Interviewer: How can a nanobody grip a surface that mixes oily side chains with polar and charged ones? The site lies on a mannan endo-1,4-beta-mannosidase from asterids, across helices and a neighbouring strand and loop.

Target sequence: MDILARVAIDVHYYNLFSSMFNSFTVEQHIEYVNSNRSAQLSEITTSNGPLTFVGEWVAALPVIDARKEEYYRKEDYQTFADAQLQVFNQATFGWAYWGLKTVNNYWNLEWMINNGYIKL

Starting nanobody: QVQLQESGGGLVQAGGSLRLSCAASGRTIKPTGNGWYRQAPGKERELVATILVYDLTFYADSVRGRFTIARDNAKNTVYLQMNSLNPEDTAVYYCNADAWSRRTGGEVEYWGQGTQVTVSS

Computed backbone of the complex, before any changes:
């Protein structure tokens, strides 16, 4: 057994925790996923290397001022989620949605599916 | 351990041009994005331009068509060409790099110290 067969590269991808993401429109978030996240995952996913695993991701979008009304439409969340699913399905070990229900509903995969935000 | 340094700022008359440079030094990183931000006195810092992989670029509406972001990977330098400058462009300009960190599971931001751009009428 090749020792590398027991190793997976675990990556965590959030469009949440930088000044750049806080400044993006939904369309720019989606373009980032289709360009940067795709490139990042492809770069680490090699034919003879470790499997790749997107071990944390969510379809949450940045909220800059919690006192304001919702910045995003349901359709915005749906298209952002779809873009991420299409890209992250390229991971050779799979992905795991980060289920921290104490944050909000967008961090709850069951809620997102049951309410029509995510279709698997 | 990663340092970003802006240069090319200064005083310019309205209608003029400047080219800002942002040189990276220290430990080599592979940025997921490079950006220019600006902050005028009494205002919040705002994103001006971003360059991503494959040279995908985003611009603030206020600078679209006048500013161009470009990257020279051989020199580890990002540029902001600023044309048709007006007094509203007066600000401290900061360069920024995001790099994905396996250690933290997210983007780590690197910032320069800023360079002053002053556009006189």
């Amino acid at each position: 057994m090749d020792i590398l067969a027991r190793v997976a590269i675990d990556v965590h991808y959030y469009n949440l925790f930088s000044s750049m993401f806080n400044s993006f429109t939904v369309e720019q978030h989606i373009e980032y996923v289709n360009s940067n996240r795709s490139a990042q995952l492809s770069e680490i996913t090699t034919s003879n290397g470790p499997l790749t695993f997107v071990g944390e991701w969510v379809a949450a979008l940045p909220v800059i001022d919690a006192r304001k009304e919702e910045y995003y439409r349901k359709e915005d969340y749906q298209t952002f989620a779809d873009a991420q699913l299409q890209v992250f399905n390229q991971a050779t070990f799979g992905w795991a949605y980060w289920g921290l229900k104490t944050v909000n509903n967008y961090w709850n995969l069951e809620w997102m599916i049951n309410n029509g935000y995510i279709k698997l | 351990q990663v340092q970003l340094q802006e240069s090319g700022g200064g005083l310019v008359q309205a209608g003029g041009s400047l080219r800002l440079s942002c040189a990276a030094s220290g430990r080599t990183i592979k940025p997921t994005g490079n950006g220019w931000y600006r902050q005028a006195p009494g205002k919040e810092r705002e994103l001006v331009a971003t360059i991503l992989v494959y040279d995908l670029t985003f611009y603030a509406d206020s600078v679209r068509g006048r500013f161009t972001i470009a990257r020279d990977n051989a020199k580890n330098t990002v540029y902001l060409q600023m044309n048709s400058l007006n007094p509203e462009d007066t600000a401290v300009y900061y360069c920024n790099a995001d790099a994905w960190s396996r250690r933290t599971g997210g983007e780590v931001e690197y910032w320069g110290q800023g360079t002053q751009v002053t556009v006189s009428s």

Designer: It has to cover greasy groups such as target M20, F21 and Y32 while giving nearby polar groups a partner. Every structure and outcome here is computed, and none is confirmed by experiment. Numbering is sequential along each chain, with no antibody scheme.

Interviewer: Which way do the binder changes L52V, F58S and D98E shift predicted affinity?

Designer: Sharply downward, with no reliable pose. Binder L52 rests on target Y32, F58 on target F24, Q28 and E31, and D98 hydrogen-bonds to target S18. Shrinking two hydrophobic side chains may remove too much packing, but the changes can't be separated.

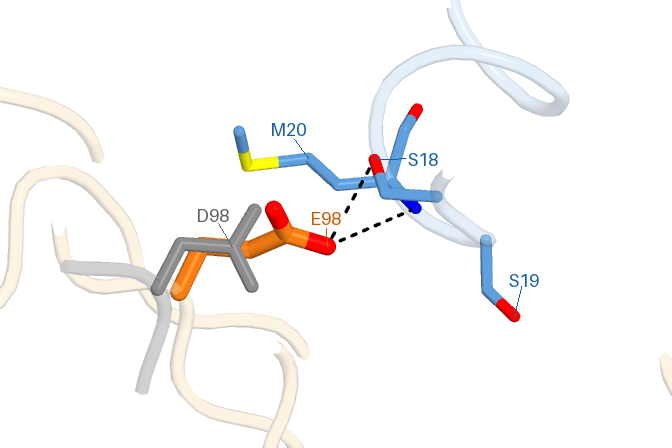
D98E near target S18, S19 and M20, with the old side chain gray, the new one orange and target residues blue. The close-ups each come from a single predicted structure, whose polar contacts are dashed; the text goes by what most predictions agree on, which may be fewer bonds.

Interviewer: If I introduce T32S, D98E and W100D, does binding go down?

Designer: No, it is predicted to hold steady. The longer E98 adds hydrogen bonds to the target backbone at S19 and M20. Binder S32 loses threonine's bond to target Y32, and D100 gives up tryptophan's packing on target V11, H12 and Y13. Gains may offset losses.

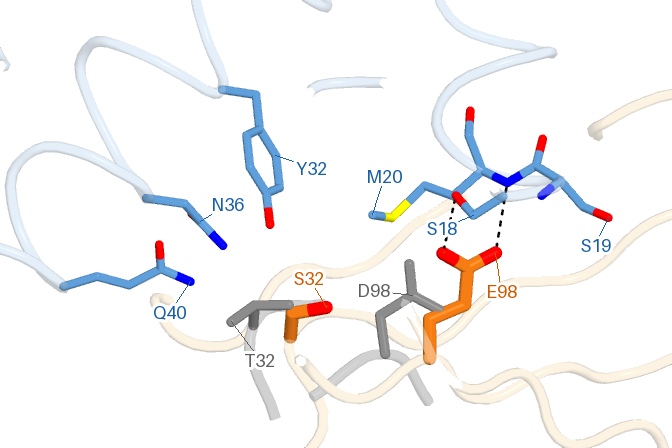
D98E and T32S with target S18, S19, M20, Y32 and N36.

Interviewer: True or false: with G33A, L52A and G106R, the binder does less well than the running best.

Designer: True, it is expected to bind less well. Binder A33 gains packing on target M20, R106 reaches target F17, and A52 still meets target Y32. However, binder V53 leaves target S35, D98 leaves M20, and E107 loses its hydrogen bond to Y32, which may outweigh those additions.

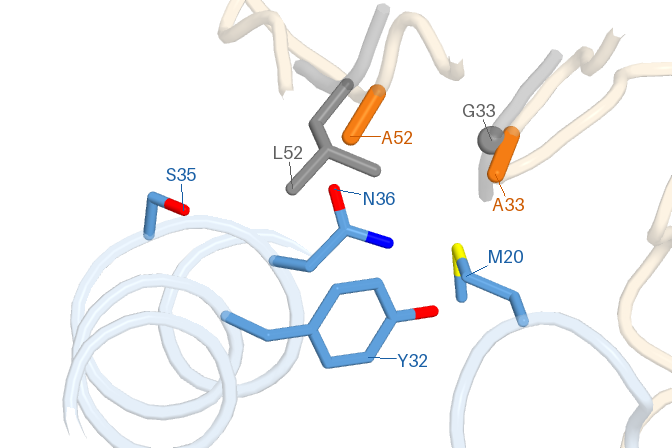
L52A and G33A with target M20, Y32, S35 and N36.

Interviewer: Choose a label for L56K, W100V and E109T: beneficial, detrimental or neutral.

Designer: Strongly detrimental in the prediction, and the pose moves. Binder K56 forms a salt bridge with target E31, but V100 trades the target's V11–Y13 stretch for Q40, and T109 loses glutamate's hydrogen bonds to target S19. Both shorter side chains may lack the reach to hold that edge.

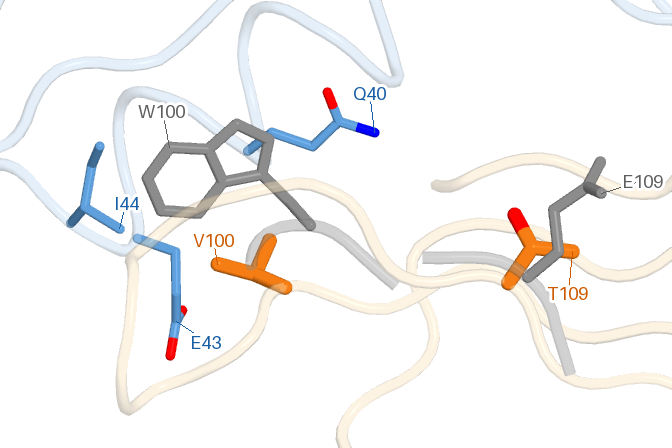
W100V and E109T with target Q40, E43 and I44, the old binder overlaid on the new pose.

Interviewer: In which direction do T32S, V53I and E107V push binding?

Designer: Downward, by prediction. Binder positions 32 and 53 keep their contacts. In CDR3, E107 lies against target F21, hydrogen-bonds to Y32 and pairs with R37, whereas valine only grazes F21. The missing carboxylate is the likeliest cause.

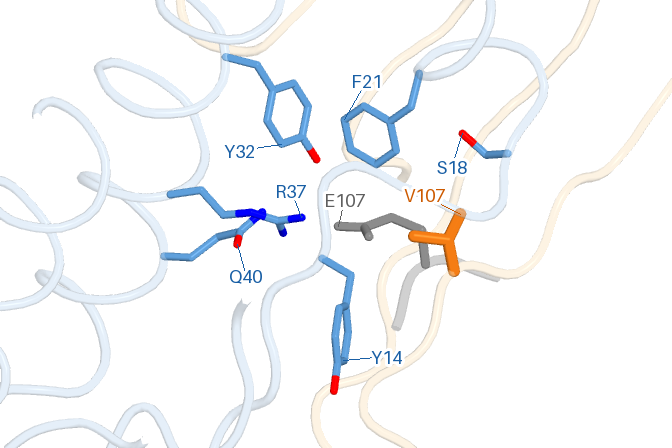
E107V among target F21, Y32, R37 and their neighbours.

Interviewer: Predict how L52F, R102K and G106N shift affinity.

Designer: It likely drops steeply, and no dependable pose emerges. Binder R102 and G106 have little target contact to lose, so I suspect the rigid ring replacing L52 fits poorly against target Y32, though that change isn't isolated.

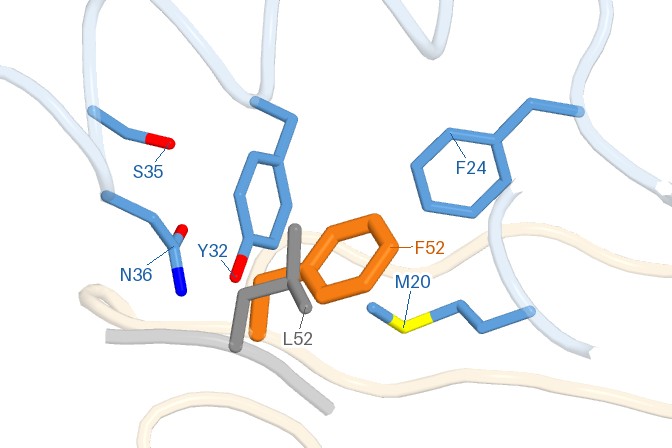
L52F with target M20, F24, Y32, S35 and N36.

Interviewer: Does binding go down with G105A alone?

Designer: Yes, it is predicted to drop. Binder G105 only skims the target, while alanine packs on target H12 and makes a backbone hydrogen bond to it. But binder W100 loses its own bond to H12, and E107 loses its packing on target F21 and bond to Y32. The new contact seems to unsettle CDR3 without repaying the cost.

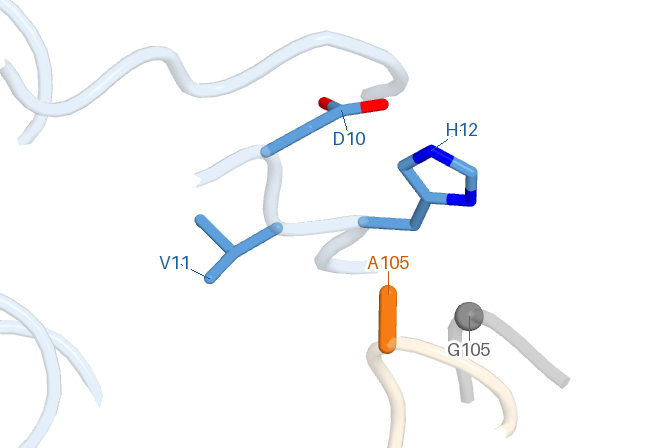
G105A beside target D10, V11 and H12.

Interviewer: True or false: L52N, W100N and E107Q leave the binder weaker than the running best.

Designer: True, far weaker as modelled, with no trustworthy pose. Amides replace two of the binder's hydrophobic contacts and the charge facing target R37. Any of these losses could contribute.

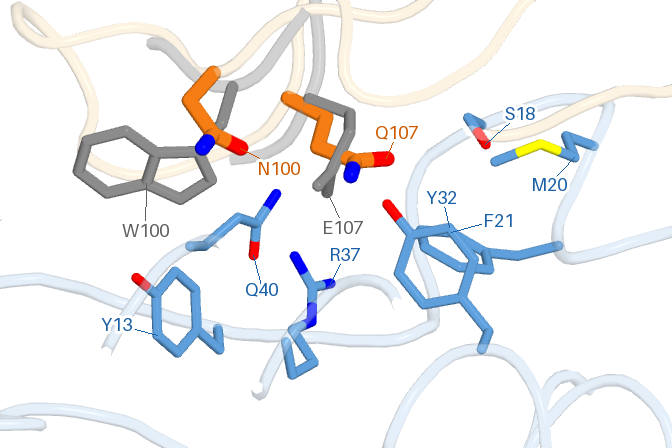
E107Q and W100N with target Y13, F21, Y32 and R37, the variant overlaid on the earlier design's pose.

Interviewer: Are L52M, Y54K and F58Y beneficial, detrimental or neutral?

Designer: Heavily detrimental, the prediction says, and the pose is again uncertain. These CDR2 residues normally cover target Y32, A39 and the patch around F24. Two changes look mild, but altering all three may spoil a close fit along the helix. There are no new contacts to judge by.

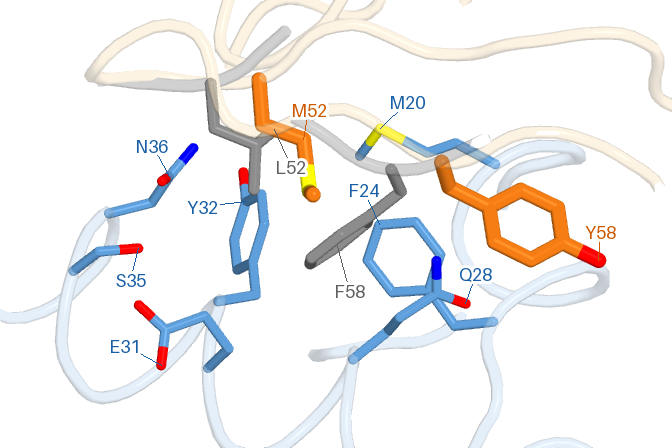
L52M and F58Y with target F24, Q28, E31 and Y32.

Interviewer: Which way does G33A alone push binding?

Designer: Upward in the prediction, so this candidate becomes the running best. Glycine at this CDR1 position has no lasting target contact. Alanine's methyl packs on target M20, which binder D98 stops doing, and a methyl plausibly suits methionine better. The earlier loss with G33A therefore probably comes from L52A, G106R or the combination.

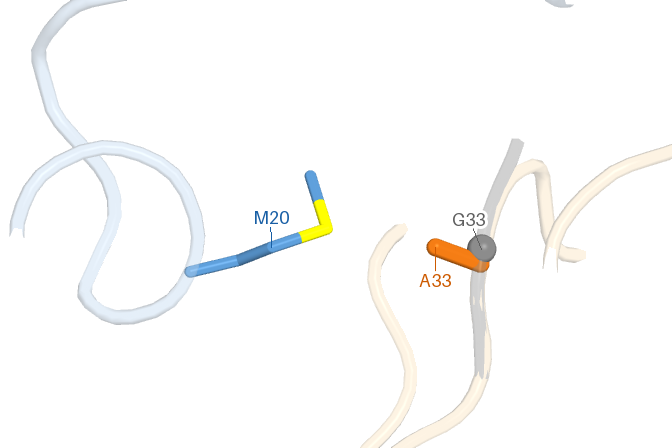
G33A beside target M20.

Interviewer: With A33 carried forward, predict the effect of T32D on affinity.

Designer: Likely unchanged. Binder D32 keeps the backbone hydrogen bond to target N36 and adds a bond to Q40, while binder Y54 slips off target A39. An extra surface hydrogen bond may earn little because water competes for it.

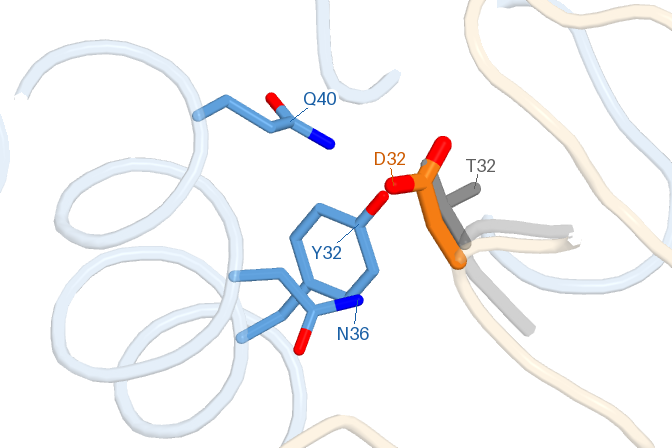
T32D with target Y32, N36 and Q40.

Interviewer: If I introduce V53I, D98G and G105P, does binding fall?

Designer: Yes, predicted binding falls. Binder I53 keeps valine's contacts and P105 finds target Y14 and F17. But G98 has no side chain to bond to target S18, and framework Y37 leaves target S19 and M20 for S23. A gap at binder position 98 is one possible cause.

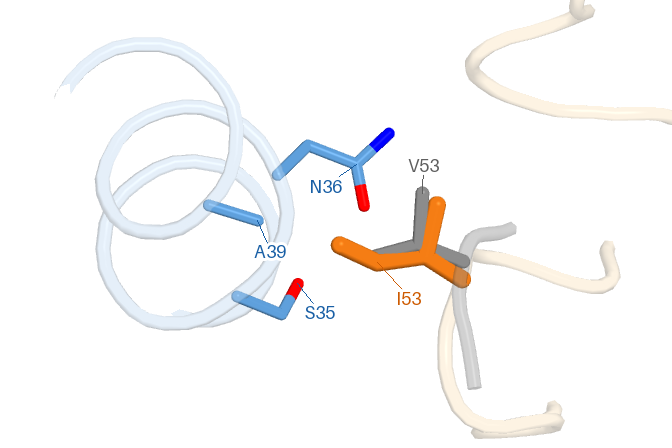
V53I with target S35, N36 and A39.

Interviewer: True or false: with L56K, G105R and E107D, the binder no longer matches the running best.

Designer: False; it is predicted to bind better, and all three changes carry forward. Binder R105 forms a salt bridge with target D10 and a hydrogen bond to H12, where glycine offers almost nothing. K56 packs on target E31, which leucine only brushes, and the shorter D107 keeps the bridge to target R37. Matching charges may explain the gain, though no change earns sole credit.

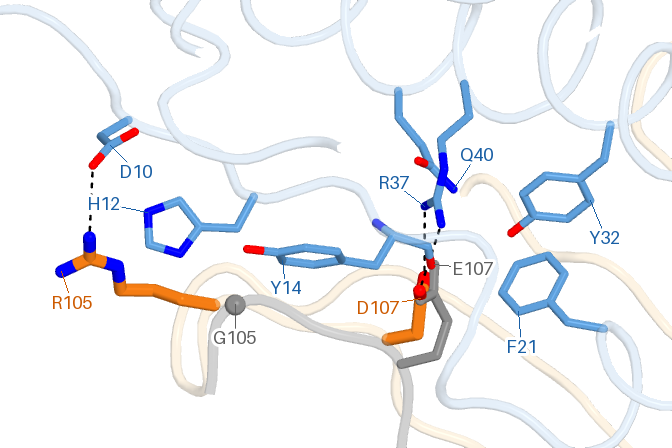
E107D and G105R with target D10, H12, F21, Y32 and R37.

Interviewer: How would you label P31N, D98L and R105G?

Designer: Neutral, as computed, so the running best stays. Binder L98 exchanges the hydrogen bond to target S18 for wider packing, on M20, F21 and Y32. Meanwhile G105 forfeits the bridge to target D10, and N31 loses proline's packing on target A39 and Q40. Those losses could mask a gain from leucine.

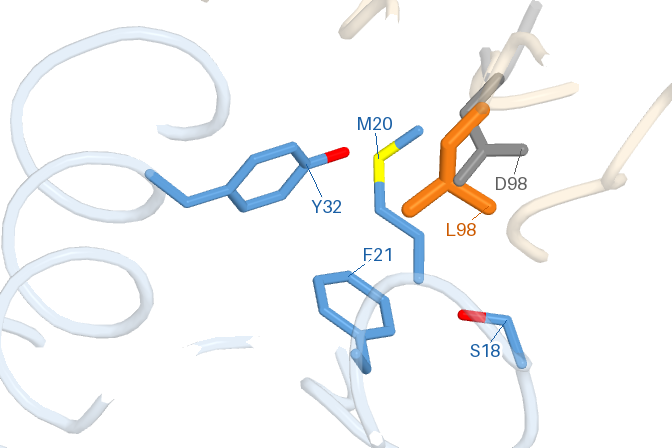
D98L with target S18, M20, F21 and Y32.

Interviewer: Where do L52T, R105H and E109Q push binding?

Designer: Downward in the model, with an altered pose. Binder T52 adds a hydrogen bond to target N36, but the backbone bonds from binder T32 and V53 to that residue disappear. H105 loses target D10, and Q109 loses the bond to target S19. The binder seems to give up several footholds at once.

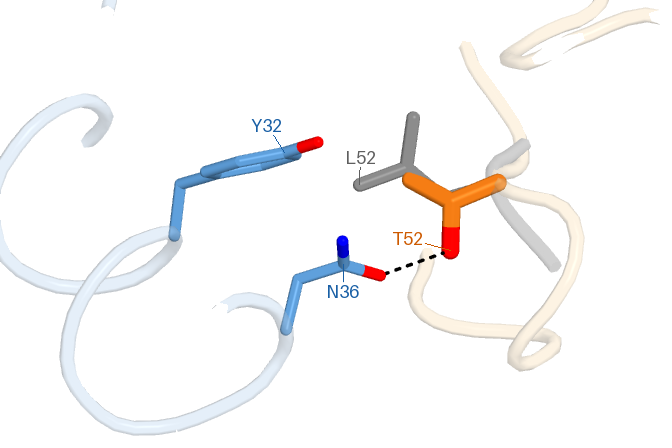
L52T with target Y32 and N36, the old binder overlaid on the new pose.

Interviewer: Predict how V53A, D98L and W100Y shift affinity.

Designer: It likely rises, making this the running best. Binder L98 again covers target M20, F21 and Y32, now with R105 and P31 retained, and A33 moves from target M20 to Y32. Binder Y100 preserves tryptophan's contacts, including the bond to target H12's backbone, while A53 loses only target A39. A hydrocarbon plausibly suits that greasy cluster better than aspartate does.

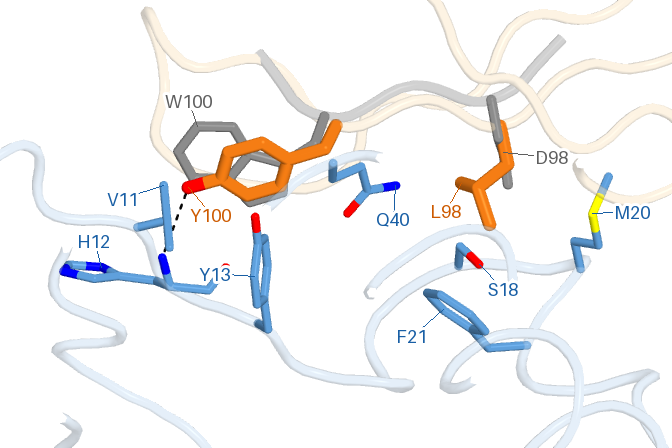
W100Y and D98L with target V11, H12, Y13, M20 and F21.

Interviewer: If I then introduce A53V, does binding go down?

Designer: No, it is expected to stay level, and A53 remains. Either residue packs on target S35 and N36 and bonds to N36 through its backbone, though with valine, binder D107 loses its bond to target Y32. So the preceding gain probably belongs to L98, Y100 or both.

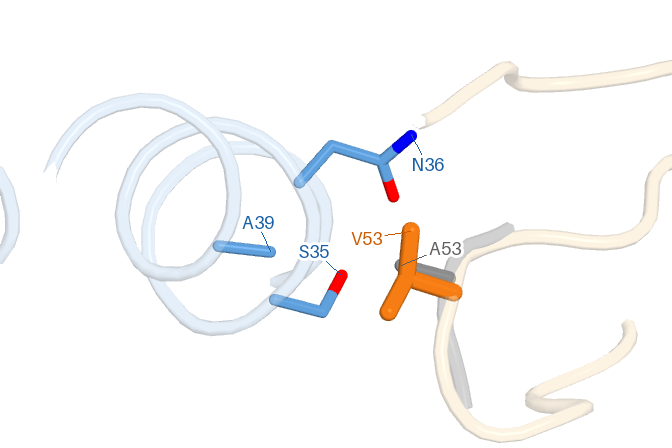
A53V with target S35, N36 and A39.

Interviewer: True or false: G35R, R105K and D107P make the binder weaker than the running best.

Designer: True, much weaker by prediction, with no credible pose. Proline removes the acid facing target R37 and constrains CDR3. Arginine adds bulk and charge near target M20, and lysine may not reproduce binder R105's bridge to target D10. Their shares can't be told apart.

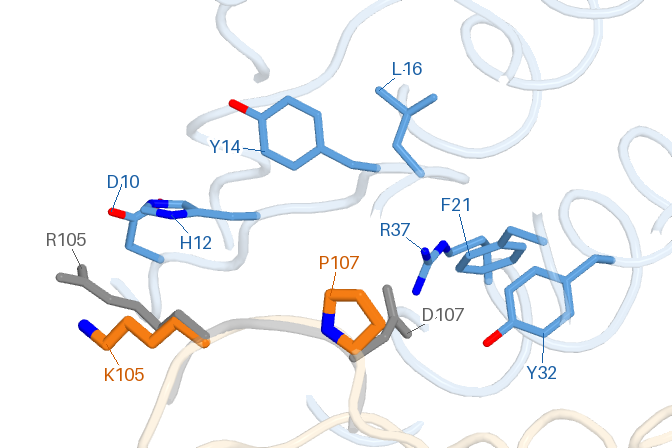
D107P and R105K with target D10, H12, Y32 and R37, the variant overlaid on the earlier design's pose.

Interviewer: Which design is best overall?

Designer: The one carrying G33A, V53A, L56K, D98L, W100Y, G105R and E107D. Its modelled interface is confident, and it is predicted to bind far better than the start.

Final nanobody: QVQLQESGGGLVQAGGSLRLSCAASGRTIKPTANGWYRQAPGKERELVATILAYDKTFYADSVRGRFTIARDNAKNTVYLQMNSLNPEDTAVYYCNALAYSRRTRGDVEYWGQGTQVTVSS

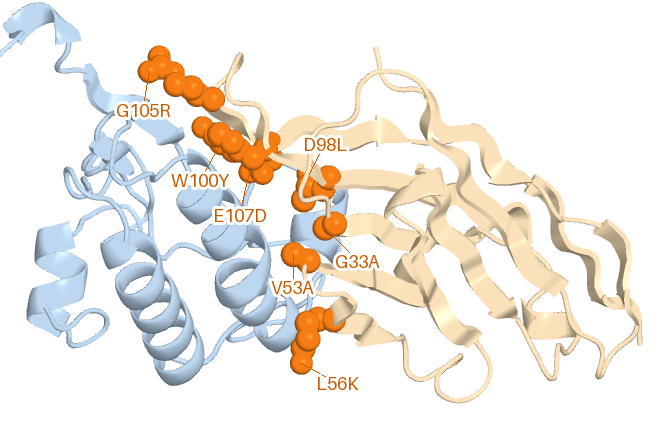
The final complex, with the target pale blue, the binder pale orange and side chains that differ from the start as orange spheres.

Interviewer: What does this target want from a binder?

Designer: The predictions favor a hydrophobic centre, with binder A33 and L98 against the target's M20, F21 and Y32 cluster. Alanine at 33 is the only gain shown by a single change. Around that centre, they favor an acid at binder 107 for target R37, arginine at 105 for target D10, and glutamate at 109 beside target S19. An aromatic at binder 100 covers target V11 to Y13, although one candidate without it breaks even.

Along the helix, they favor keeping binder L52 and F58, with K56 against target E31. Every candidate replacing L52 or F58 fares worse, though always with other changes present. Binder positions 32 and 53 look more tolerant, probably because they bond to target N36 through the backbone. The predictions argue against alanine at binder 105, removing the charge at 107, and gaining one contact at the expense of several others.